# Reshaping a minibinder against a bacterial VapC toxin

A tyrosine on one of the target's helices sits in the middle of this binding site, with hydrophobic neighbours along that helix and acidic residues toward either end. The target is a bacterial VapC family toxin from a type II toxin-antitoxin system, and the binder is a helical miniprotein of 66 residues.

Target sequence: MEYLVDTNLLFDYYRGNQSAKNYFDMLKEGKVKFSISVITESEIWYGIKDDAELLYWLALIDQVECINVDSKIARKAGDIFKKYGHYMGKTKKNDYRFMGDAFIAATAHVCDLKLLTANIKHFKQLESRDIIDCEAYSPDD

Starting binder: DEDDLSDEEMERELLRLFRRALRRRRNGGPKLDKDDKEFVNRFKDNGDPELRRRVFERIDDELRRQ

Predicted complex (target, then binder):
Amino acid sequence: MEYLVDTNLLFDYYRGNQSAKNYFDMLKEGKVKFSISVITESEIWYGIKDDAELLYWLALIDQVECINVDSKIARKAGDIFKKYGHYMGKTKKNDYRFMGDAFIAATAHVCDLKLLTANIKHFKQLESRDIIDCEAYSPDD
Amino acid sequence: DEDDLSDEEMERELLRLFRRALRRRRNGGPKLDKDDKEFVNRFKDNGDPELRRRVFERIDDELRRQ
Repeated sequence: MEYLVDTNLLFDYYRGNQSAKNYFDMLKEGKVKFSISVITESEIWYGIKDDAELLYWLALIDQVECINVDSKIARKAGDIFKKYGHYMGKTKKNDYRFMGDAFIAATAHVCDLKLLTANIKHFKQLESRDIIDCEAYSPDD
Repeated sequence: DEDDLSDEEMERELLRLFRRALRRRRNGGPKLDKDDKEFVNRFKDNGDPELRRRVFERIDDELRRQ
């Protein structure tokens, strides 16, 4: 199984969430592959607060494939956000605050990856329309 | 000299830096200096995939022991 994982899974794993740990156990056993969007990578770098986090995230990112946003993904993200952005928190025509979720969905769609997320509500309507395939994990331990 | 380190020495040095960074959270202590950051960047460019996997697993285990 090849997953596109979101920022929340990575942070939940860092914090010791058991559901996230189960997925990382499968990664370590070679049963699954993780990819992240470059958008997710940027959120990781933005959030680093000290040298321990820096070293940890450098080591973890080496274990996943980072997928760049090319023109195909960018176009798809624009189309998704235009049509379905209100499911992702968009409230006004020029409200780009949640565009990141559209890039995540577009990456999953274009690369034929299963999106692994705690925030299933933002993506459920895209799944019901066969735009993406998603799987929820529990953020509550 | 850092370029001549064996895989095991690179792994050990990265874990040492990580442990020091974890101790700094609790007790203070030195930040990564410019030479440490250069070493980390060279490791990212020079290590093989198996070394990188072992480094992650050891750093991850170290975090969990906290």

That central residue is the target's Tyr56. The binder's first helix lies against target Asp50 to Tyr56, its second against Leu55 and Leu58, and its third runs from target Gln63 across Tyr56 to Tyr13 and Tyr14. Each trial mutates the incumbent, the best binder so far, and is compared with it. However believable they look, all the structures and binding effects here are computed, and none is measured.

## Trial 1: Lys44→Phe and Arg64→Leu

Binder Lys44, in helix 2, rests on target Leu58. Arg64, at the end of helix 3, hydrogen-bonds to target Tyr56 and the backbone of Tyr13 and Tyr14. Replacing both makes the modelled interaction much weaker.

Phe44 extends to target Ala59 and Asp62, but Leu64 holds on to nothing. The lost hydrogen bonds are the likelier cause, since a leucine side chain cannot make them.

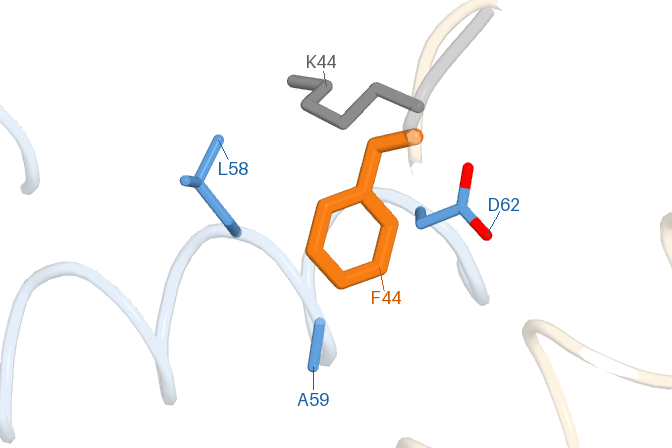
Lys44→Phe beside target Leu58, Ala59 and Asp62, with the old side chain gray, the new one orange and target residues blue. These views use one predicted model apiece and draw its polar contacts as dashes; the text counts only contacts that most of the models share.

## Trial 2: Lys31→Asn and Arg53→Thr

Lys31, in a binder loop, only grazes target Asp51, while Arg53 in helix 3 leans on target Gln63. The pair is predicted to destabilize the complex.

Asn31 now packs against Asp51 and Thr53 hydrogen-bonds to Gln63, so the contacts don't explain the loss. Removing two positive charges near acidic target residues may contribute.

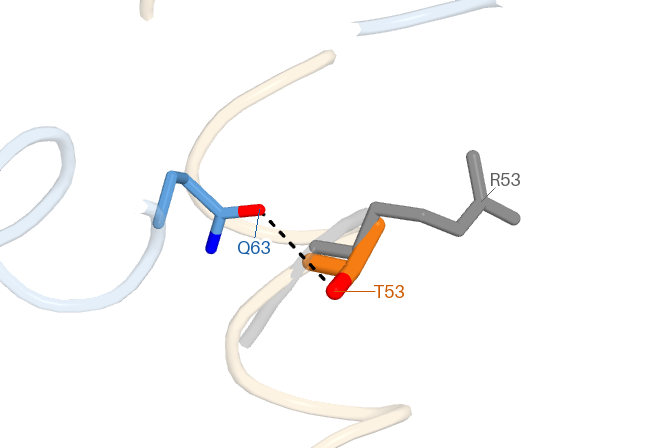
Arg53→Thr next to target Gln63.

## Trial 3: Ala21→Arg and Phe43→Tyr

Binder Ala21, in helix 1, sits against target Asp51 and Ala52, and Phe43 in helix 2 just brushes target Asp62. With these mutations, the modelled interaction weakens sharply.

Arg21 adds a contact with target Leu55 but forms no salt bridge with Asp51, and Tyr43 remains marginal. Binder Arg64 also loses its bond to target Tyr14. Perhaps the bulky arginine shifts the binder on the surface.

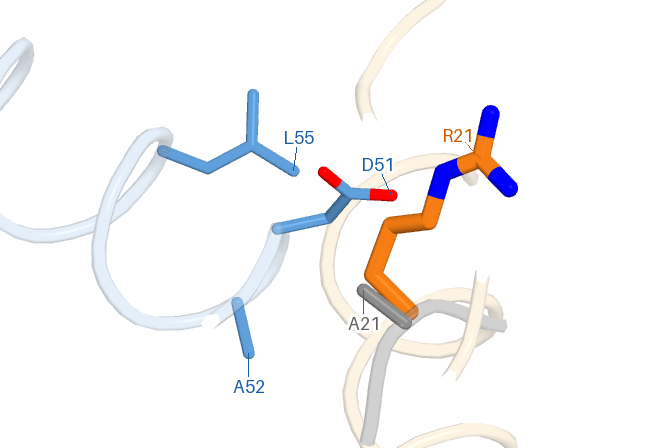
Ala21→Arg with target Asp51, Ala52 and Leu55.

## Trial 4: Arg25→Lys and Phe56→Tyr

Binder Arg25, in helix 1, hydrogen-bonds to target Tyr14 and pairs with Asp50. Phe56, in helix 3, nestles among target Tyr56, Ala59, Leu60 and Gln63. The modelled interaction gets weaker.

Lys25 keeps both partners and adds a salt bridge to target Glu53, and the binder's new tyrosine keeps the ring's neighbours. No lost contact accounts for the result, though a hydroxyl may be costly to bury in this largely hydrophobic patch.

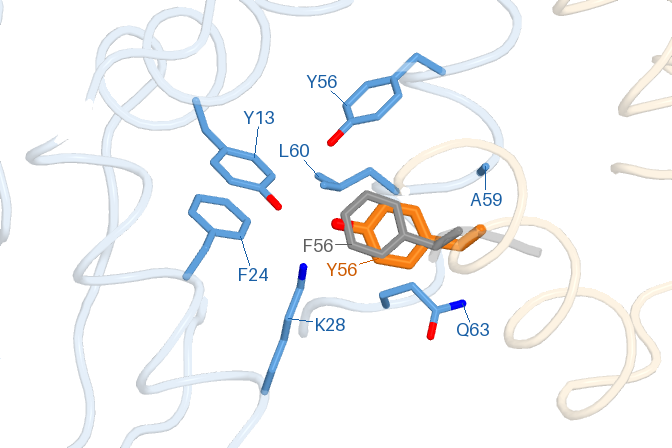
Phe56→Tyr among target Tyr56, Ala59, Leu60 and Gln63.

## Trial 5: Arg25→Ala and Lys31→Pro

Binder Arg25 links target Tyr14 and Asp50, and loop residue Lys31 skims target Asp51. Together, the mutations are predicted to destabilize the complex.

Ala25 is too short to do more than brush Asp50, Pro31 stays peripheral, and binder Arg64 lets go of the Tyr14 backbone. Losing the salt bridge and hydrogen bonds is a reasonable explanation, although proline could also alter the loop.

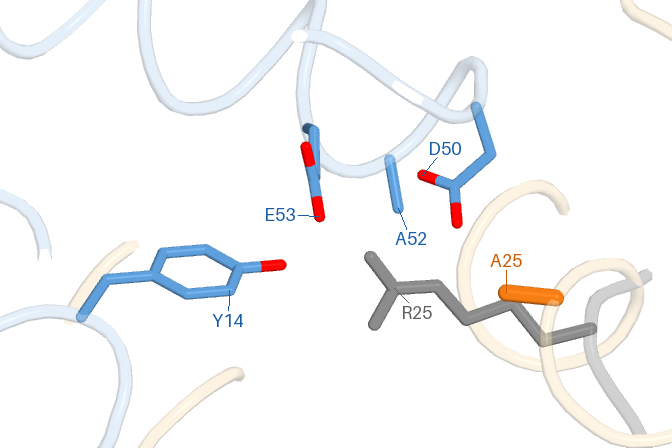
Arg25→Ala facing target Tyr14, Asp50 and Glu53.

## Trial 6: Ala21→Trp and Asp60→Trp

Binder Ala21 lies against target Asp51 and Ala52. Asp60, in helix 3, hydrogen-bonds to target Tyr13 and Tyr56 and forms a salt bridge with Lys28. Two tryptophans here leave the modelled interaction far weaker.

The binder no longer takes up a reliable position, so no new contacts can be read. Crowding at either site is plausible.

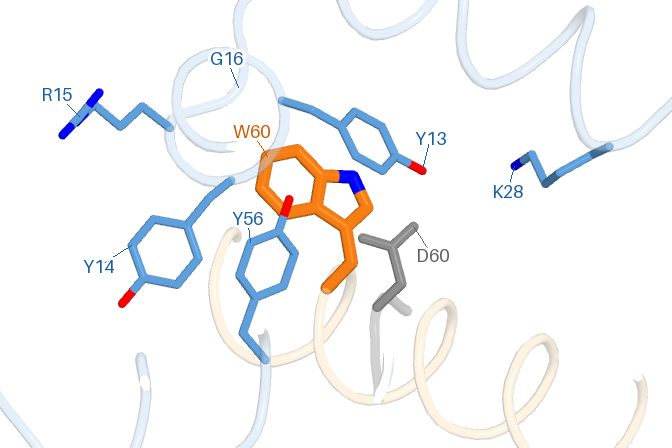
Asp60→Trp near target Tyr13, Lys28 and Tyr56.

## Trial 7: Ala21→Glu and Arg64→Trp

Binder Ala21 touches target Asp51 and Ala52, while Arg64 bonds to target Tyr13, Tyr14 and Tyr56. This combination is predicted to destabilize the complex severely.

Glu21 puts a negative charge beside Asp51, and binder Leu32 loses its backbone bond to that aspartate and its packing on target Leu55. Trp64 bonds to Tyr13 and reaches target Gly16 and Lys21, but gives up Tyr14 and Tyr56. Repulsion and lost hydrogen bonds could both contribute.

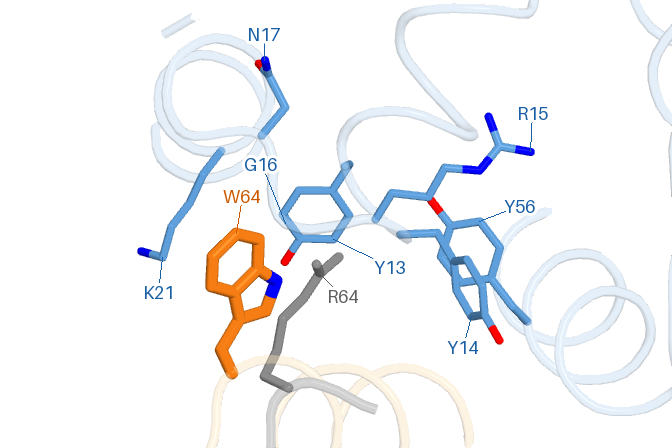
Arg64→Trp beside target Tyr13, Tyr14, Gly16, Lys21 and Tyr56.

## Trial 8: Glu57→Phe and Asp60→His

In binder helix 3, Glu57 hardly reaches target Lys28, while Asp60 pairs with that lysine and bonds to target Tyr13 and Tyr56. The modelled interaction gets stronger, and this design becomes the incumbent.

Phe57 lies on target Phe24 and Lys28. His60 packs against both tyrosines and keeps a hydrogen bond to Tyr56. Binder Phe56 also gains target Tyr13 and Phe24, and Arg53 bonds to the backbone of target Leu27. Arg64 leaves Tyr13 and Tyr56, and now bonds to the backbone of target Tyr14 and Arg15. The enlarged aromatic cluster seems to outweigh the lost salt bridge, though neither mutation can be credited alone.

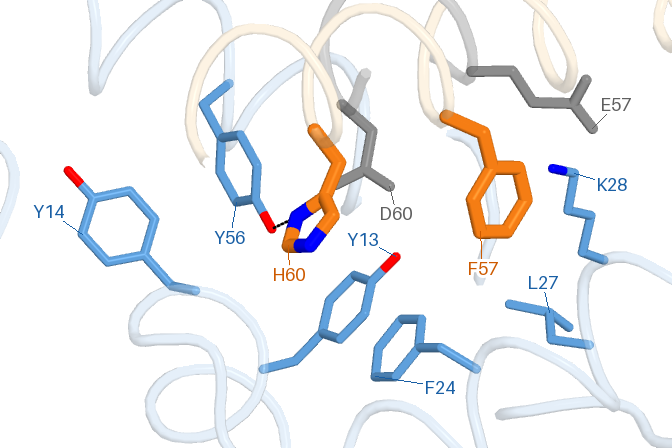
Glu57→Phe and Asp60→His against target Tyr13, Phe24, Lys28 and Tyr56.

## Trial 9: Arg53→Glu and Phe56→Leu

Binder Arg53 touches target Leu27 and Gln63, and Phe56 is surrounded by target Tyr13, Phe24, Tyr56, Ala59, Leu60 and Gln63. A large destabilization is predicted for this pair.

The model gives no trustworthy placement for the binder. Leucine may underfill the pocket, and glutamate cannot donate a hydrogen bond to a backbone carbonyl as arginine does.

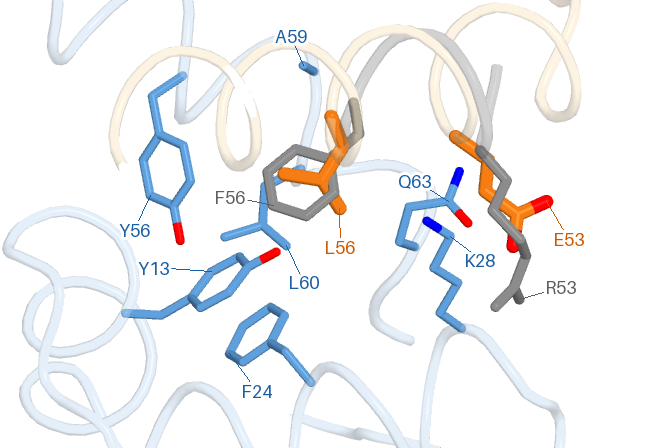
Phe56→Leu and Arg53→Glu with target Tyr13, Phe24, Lys28, Tyr56 and Gln63.

## Trial 10: Phe56→Leu and Arg64→Leu

Binder Phe56 fills the pocket between target Tyr13, Phe24 and the Tyr56 helix, while Arg64 holds the backbone of target Tyr14 and Arg15. The modelled interaction becomes much weaker.

Leu56 still touches that helix but falls short of Tyr13 and Phe24, and binder Phe57 also slips off Phe24. Leu64 has no lasting partner. Both leucines have appeared in other large losses, so either could be responsible.

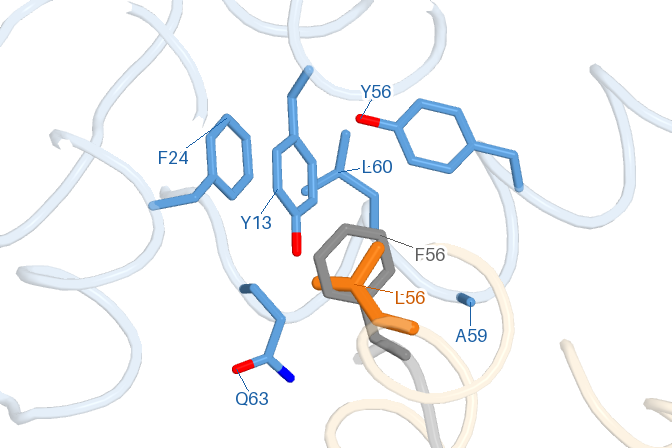
Phe56→Leu among target Tyr13, Phe24, Tyr56, Ala59, Leu60 and Gln63.

## Trial 11: Phe18→Tyr and Arg64→Gln

Binder Phe18, in helix 1, covers target Ala52 and Leu55, and Arg64 bonds to the backbone of target Tyr14 and Arg15. The modelled interaction is essentially unchanged, and the incumbent stays.

Tyr18 packs on the same residues, and Gln64 retains the bond to Tyr14. Set beside leucine and tryptophan, glutamine suggests that position 64 needs a suitable donor for this backbone more than a positive charge.

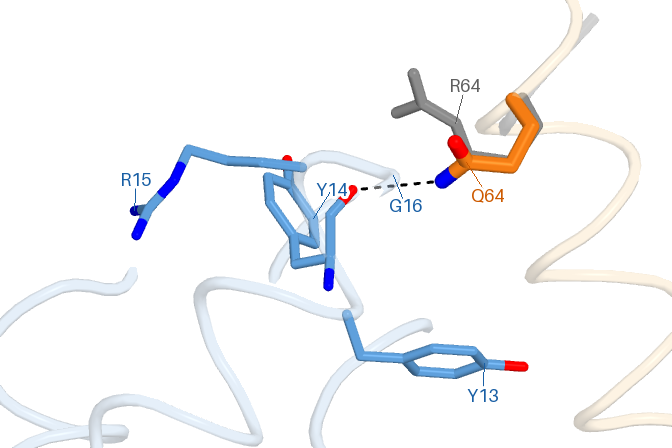
Arg64→Gln beside target Tyr13, Tyr14, Arg15 and Gly16.

## Trial 12: Lys44→Phe and Ile59→Met

Binder Lys44 touches target Leu58, and Ile59 in helix 3 touches target Tyr56. These mutations are predicted to stabilize the complex, and both join Phe57 and His60 in the new incumbent.

Phe44 spreads over target Leu58, Ala59 and Asp62, while the longer, flexible Met59 reaches Leu55 as well as Tyr56. Fuller coverage of this helix probably explains the gain, even though binder Phe57 loses target Phe24. Phe44 made the same contacts in trial 1, which points to Arg64→Leu as the problem there.

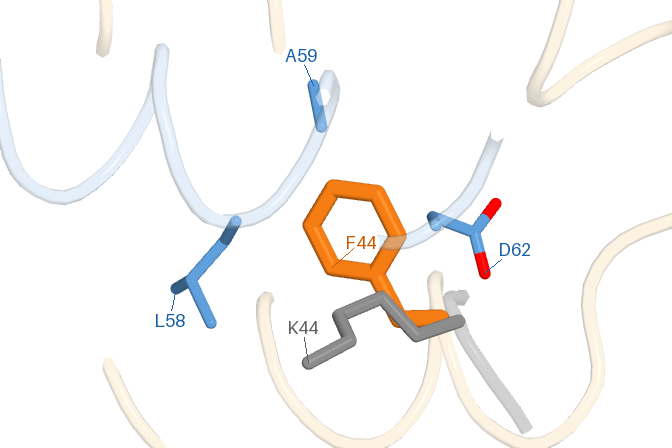
Lys44→Phe over target Leu58, Ala59 and Asp62.

## Trial 13: Arg53→Leu and Arg65→Ala

Binder Arg53 now bonds to the backbone of target Leu27 and Lys28 and rests on Gln63. Arg65, near the binder's end, has no consistent partner. Predicted stability hardly moves, so neither mutation is kept.

Leu53 retains only Gln63 and Ala65 stays free, while binder Phe57 regains target Phe24. Arg53's hydrogen bonds appear dispensable, or the recovered packing offsets them.

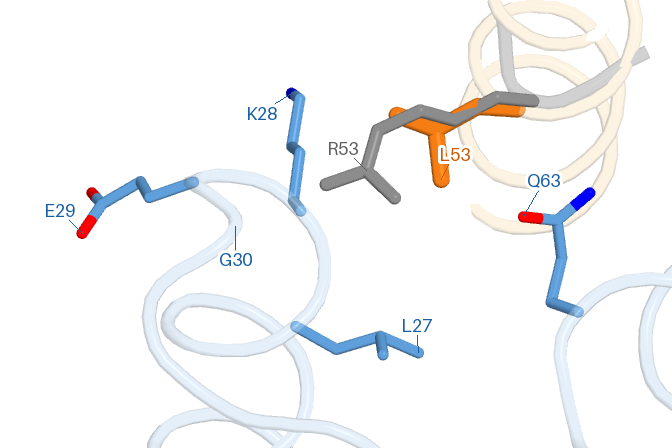
Arg53→Leu near target Leu27, Lys28 and Gln63.

## Trial 14: Phe18→Tyr and Arg53→Leu

Binder Phe18 lies on target Ala52, Leu55 and Tyr56, and Arg53 spans target Leu27, Lys28 and Gln63. The pair leaves the modelled interaction about as strong as the incumbent's, which stands.

Tyr18 preserves the ring's contacts and Leu53 keeps Gln63. Binder Phe57 picks up target Phe24, and Met59 reaches target Ala59. Both substitutions again look tolerated.

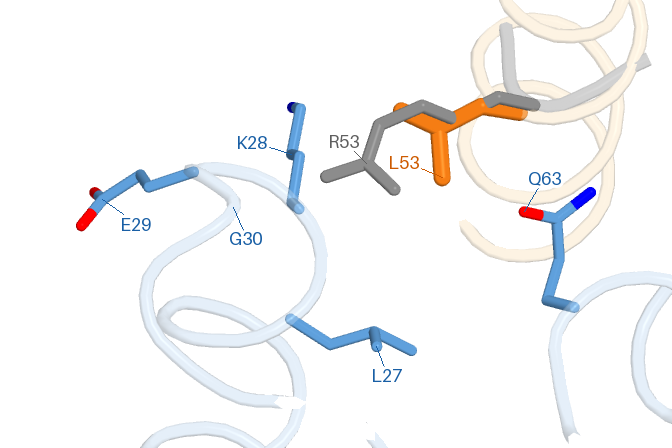
Arg53→Leu with target Leu27, Lys28, Glu29, Gly30 and Gln63.

## Trial 15: Phe18→Ile and Arg52→Met

Binder Phe18 spans target Ala52, Leu55 and Tyr56, while Arg52 in helix 3 forms a salt bridge with target Asp62. The prediction is a less stable complex.

Ile18 reaches only Leu55. Met52 still touches Asp62 and makes a backbone bond to target Gln63, but has no charge to pair. Binder Arg53 also loses target Lys28. The missing ring, the missing salt bridge or both may be at fault.

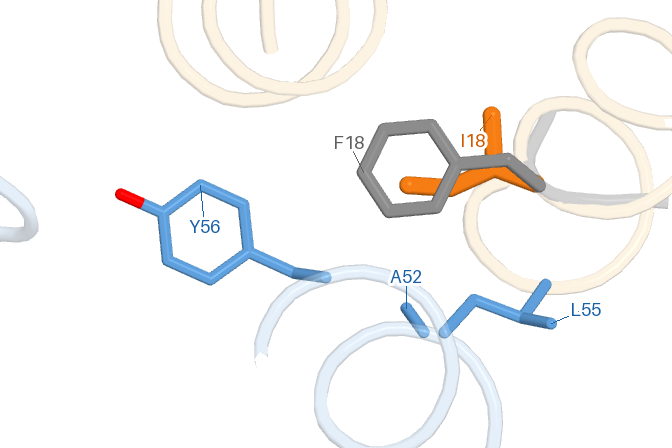
Phe18→Ile facing target Ala52, Leu55 and Tyr56.

## Trial 16: Phe18→Tyr and Ala21→Gly

In binder helix 1, Phe18 contacts target Ala52, Leu55 and Tyr56, and Ala21 contacts Asp51 and Ala52. No appreciable change in stability is predicted, and the incumbent remains.

Tyr18 holds Ala52 and Leu55, while Gly21 scarcely meets Ala52. Since all three larger residues at position 21 accompanied large losses, being small probably matters more here than the methyl group's packing.

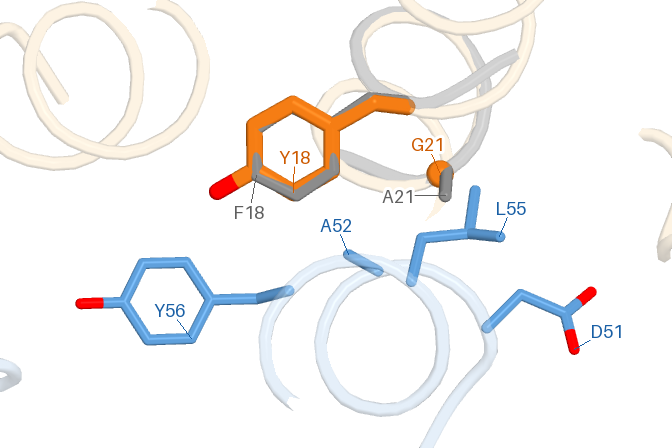
Phe18→Tyr and Ala21→Gly over target Asp51, Ala52, Leu55 and Tyr56.

## Trial 17: Leu22→Met and Leu63→Gln

Binder Leu22, in helix 1, touches target Ala52, and Leu63 in helix 3 lies against target Tyr14 and Tyr56. The modelled interaction holds about level, so these mutations are not carried forward.

Met22 makes only glancing contact. The binder's new Gln63 packs on both tyrosines and bonds to the Tyr14 backbone, just as binder Arg64 releases it. One donor may simply be replacing another.

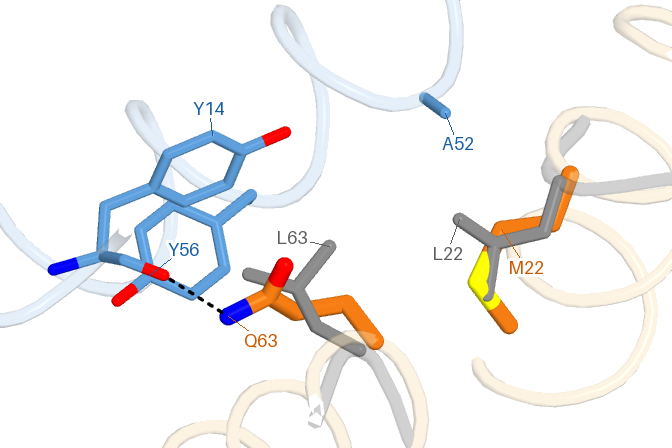
Leu63→Gln and Leu22→Met with target Tyr14, Ala52 and Tyr56.

## Trial 18: Arg25→Met and Leu32→His

Binder Arg25 bonds to target Tyr14 and pairs with both Asp50 and Glu53. Leu32, in the loop, makes a backbone bond to target Asp51 and packs on Leu55. Mutating both is predicted to destabilize the complex greatly.

Met25 merely rests on Asp50, and His32 touches Asp51 without the hydrogen bond or the Leu55 contact. Losing two neighbouring anchors at once probably explains the size of the drop.

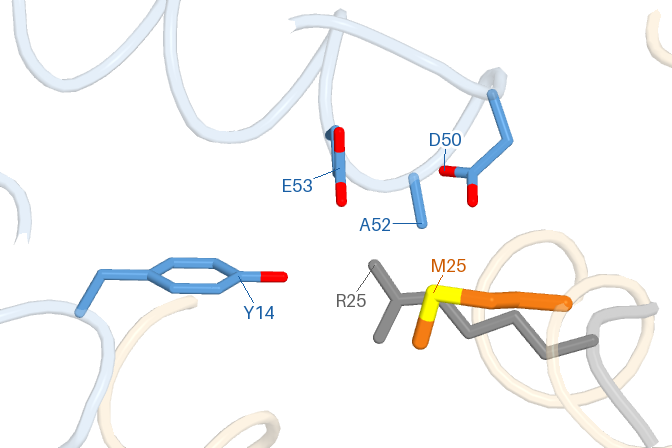
Arg25→Met near target Tyr14, Asp50 and Glu53.

## The final design

The best design comes from trial 12 and carries Lys44→Phe, Glu57→Phe, Ile59→Met and Asp60→His. Its modelled interaction is stronger than the starting binder's, and its interface is predicted with confidence.

Final binder: DEDDLSDEEMERELLRLFRRALRRRRNGGPKLDKDDKEFVNRFFDNGDPELRRRVFFRMHDELRRQ

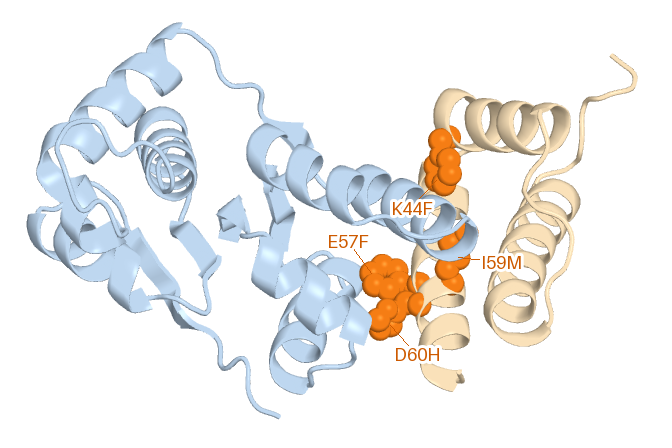
The whole final complex, with the target pale blue, the binder pale orange and the side chains that differ from the start as orange spheres.

## What this target wants

The predictions favor broad hydrophobic and aromatic coverage around target Tyr56. Binder Phe56 is the centre of it, reaching from that helix to target Tyr13 and Phe24. Phe57 with His60 extends the cluster toward target Lys28, and Phe44 with Met59 covers target Leu55 to Asp62. Position 18 does best with a ring, either phenylalanine or tyrosine.

Around this core, the models favor polar anchors: arginine at binder position 25 for target Tyr14, Asp50 and Glu53, arginine or glutamine at 64 for the Tyr14 backbone, and probably Arg52 for target Asp62. Binder Leu32 is worth keeping against target Asp51 and Leu55, and position 21 should stay small. There is more latitude at binder positions 22, 63 and 65, and 53 accepts leucine.

The things to avoid are bulk or negative charge at binder position 21, leucine or tyrosine at 56, a hydrophobic residue at 64, and replacing Arg25. Because every mutation came in a pair, these preferences are inferences, firmest where they recur with different partners.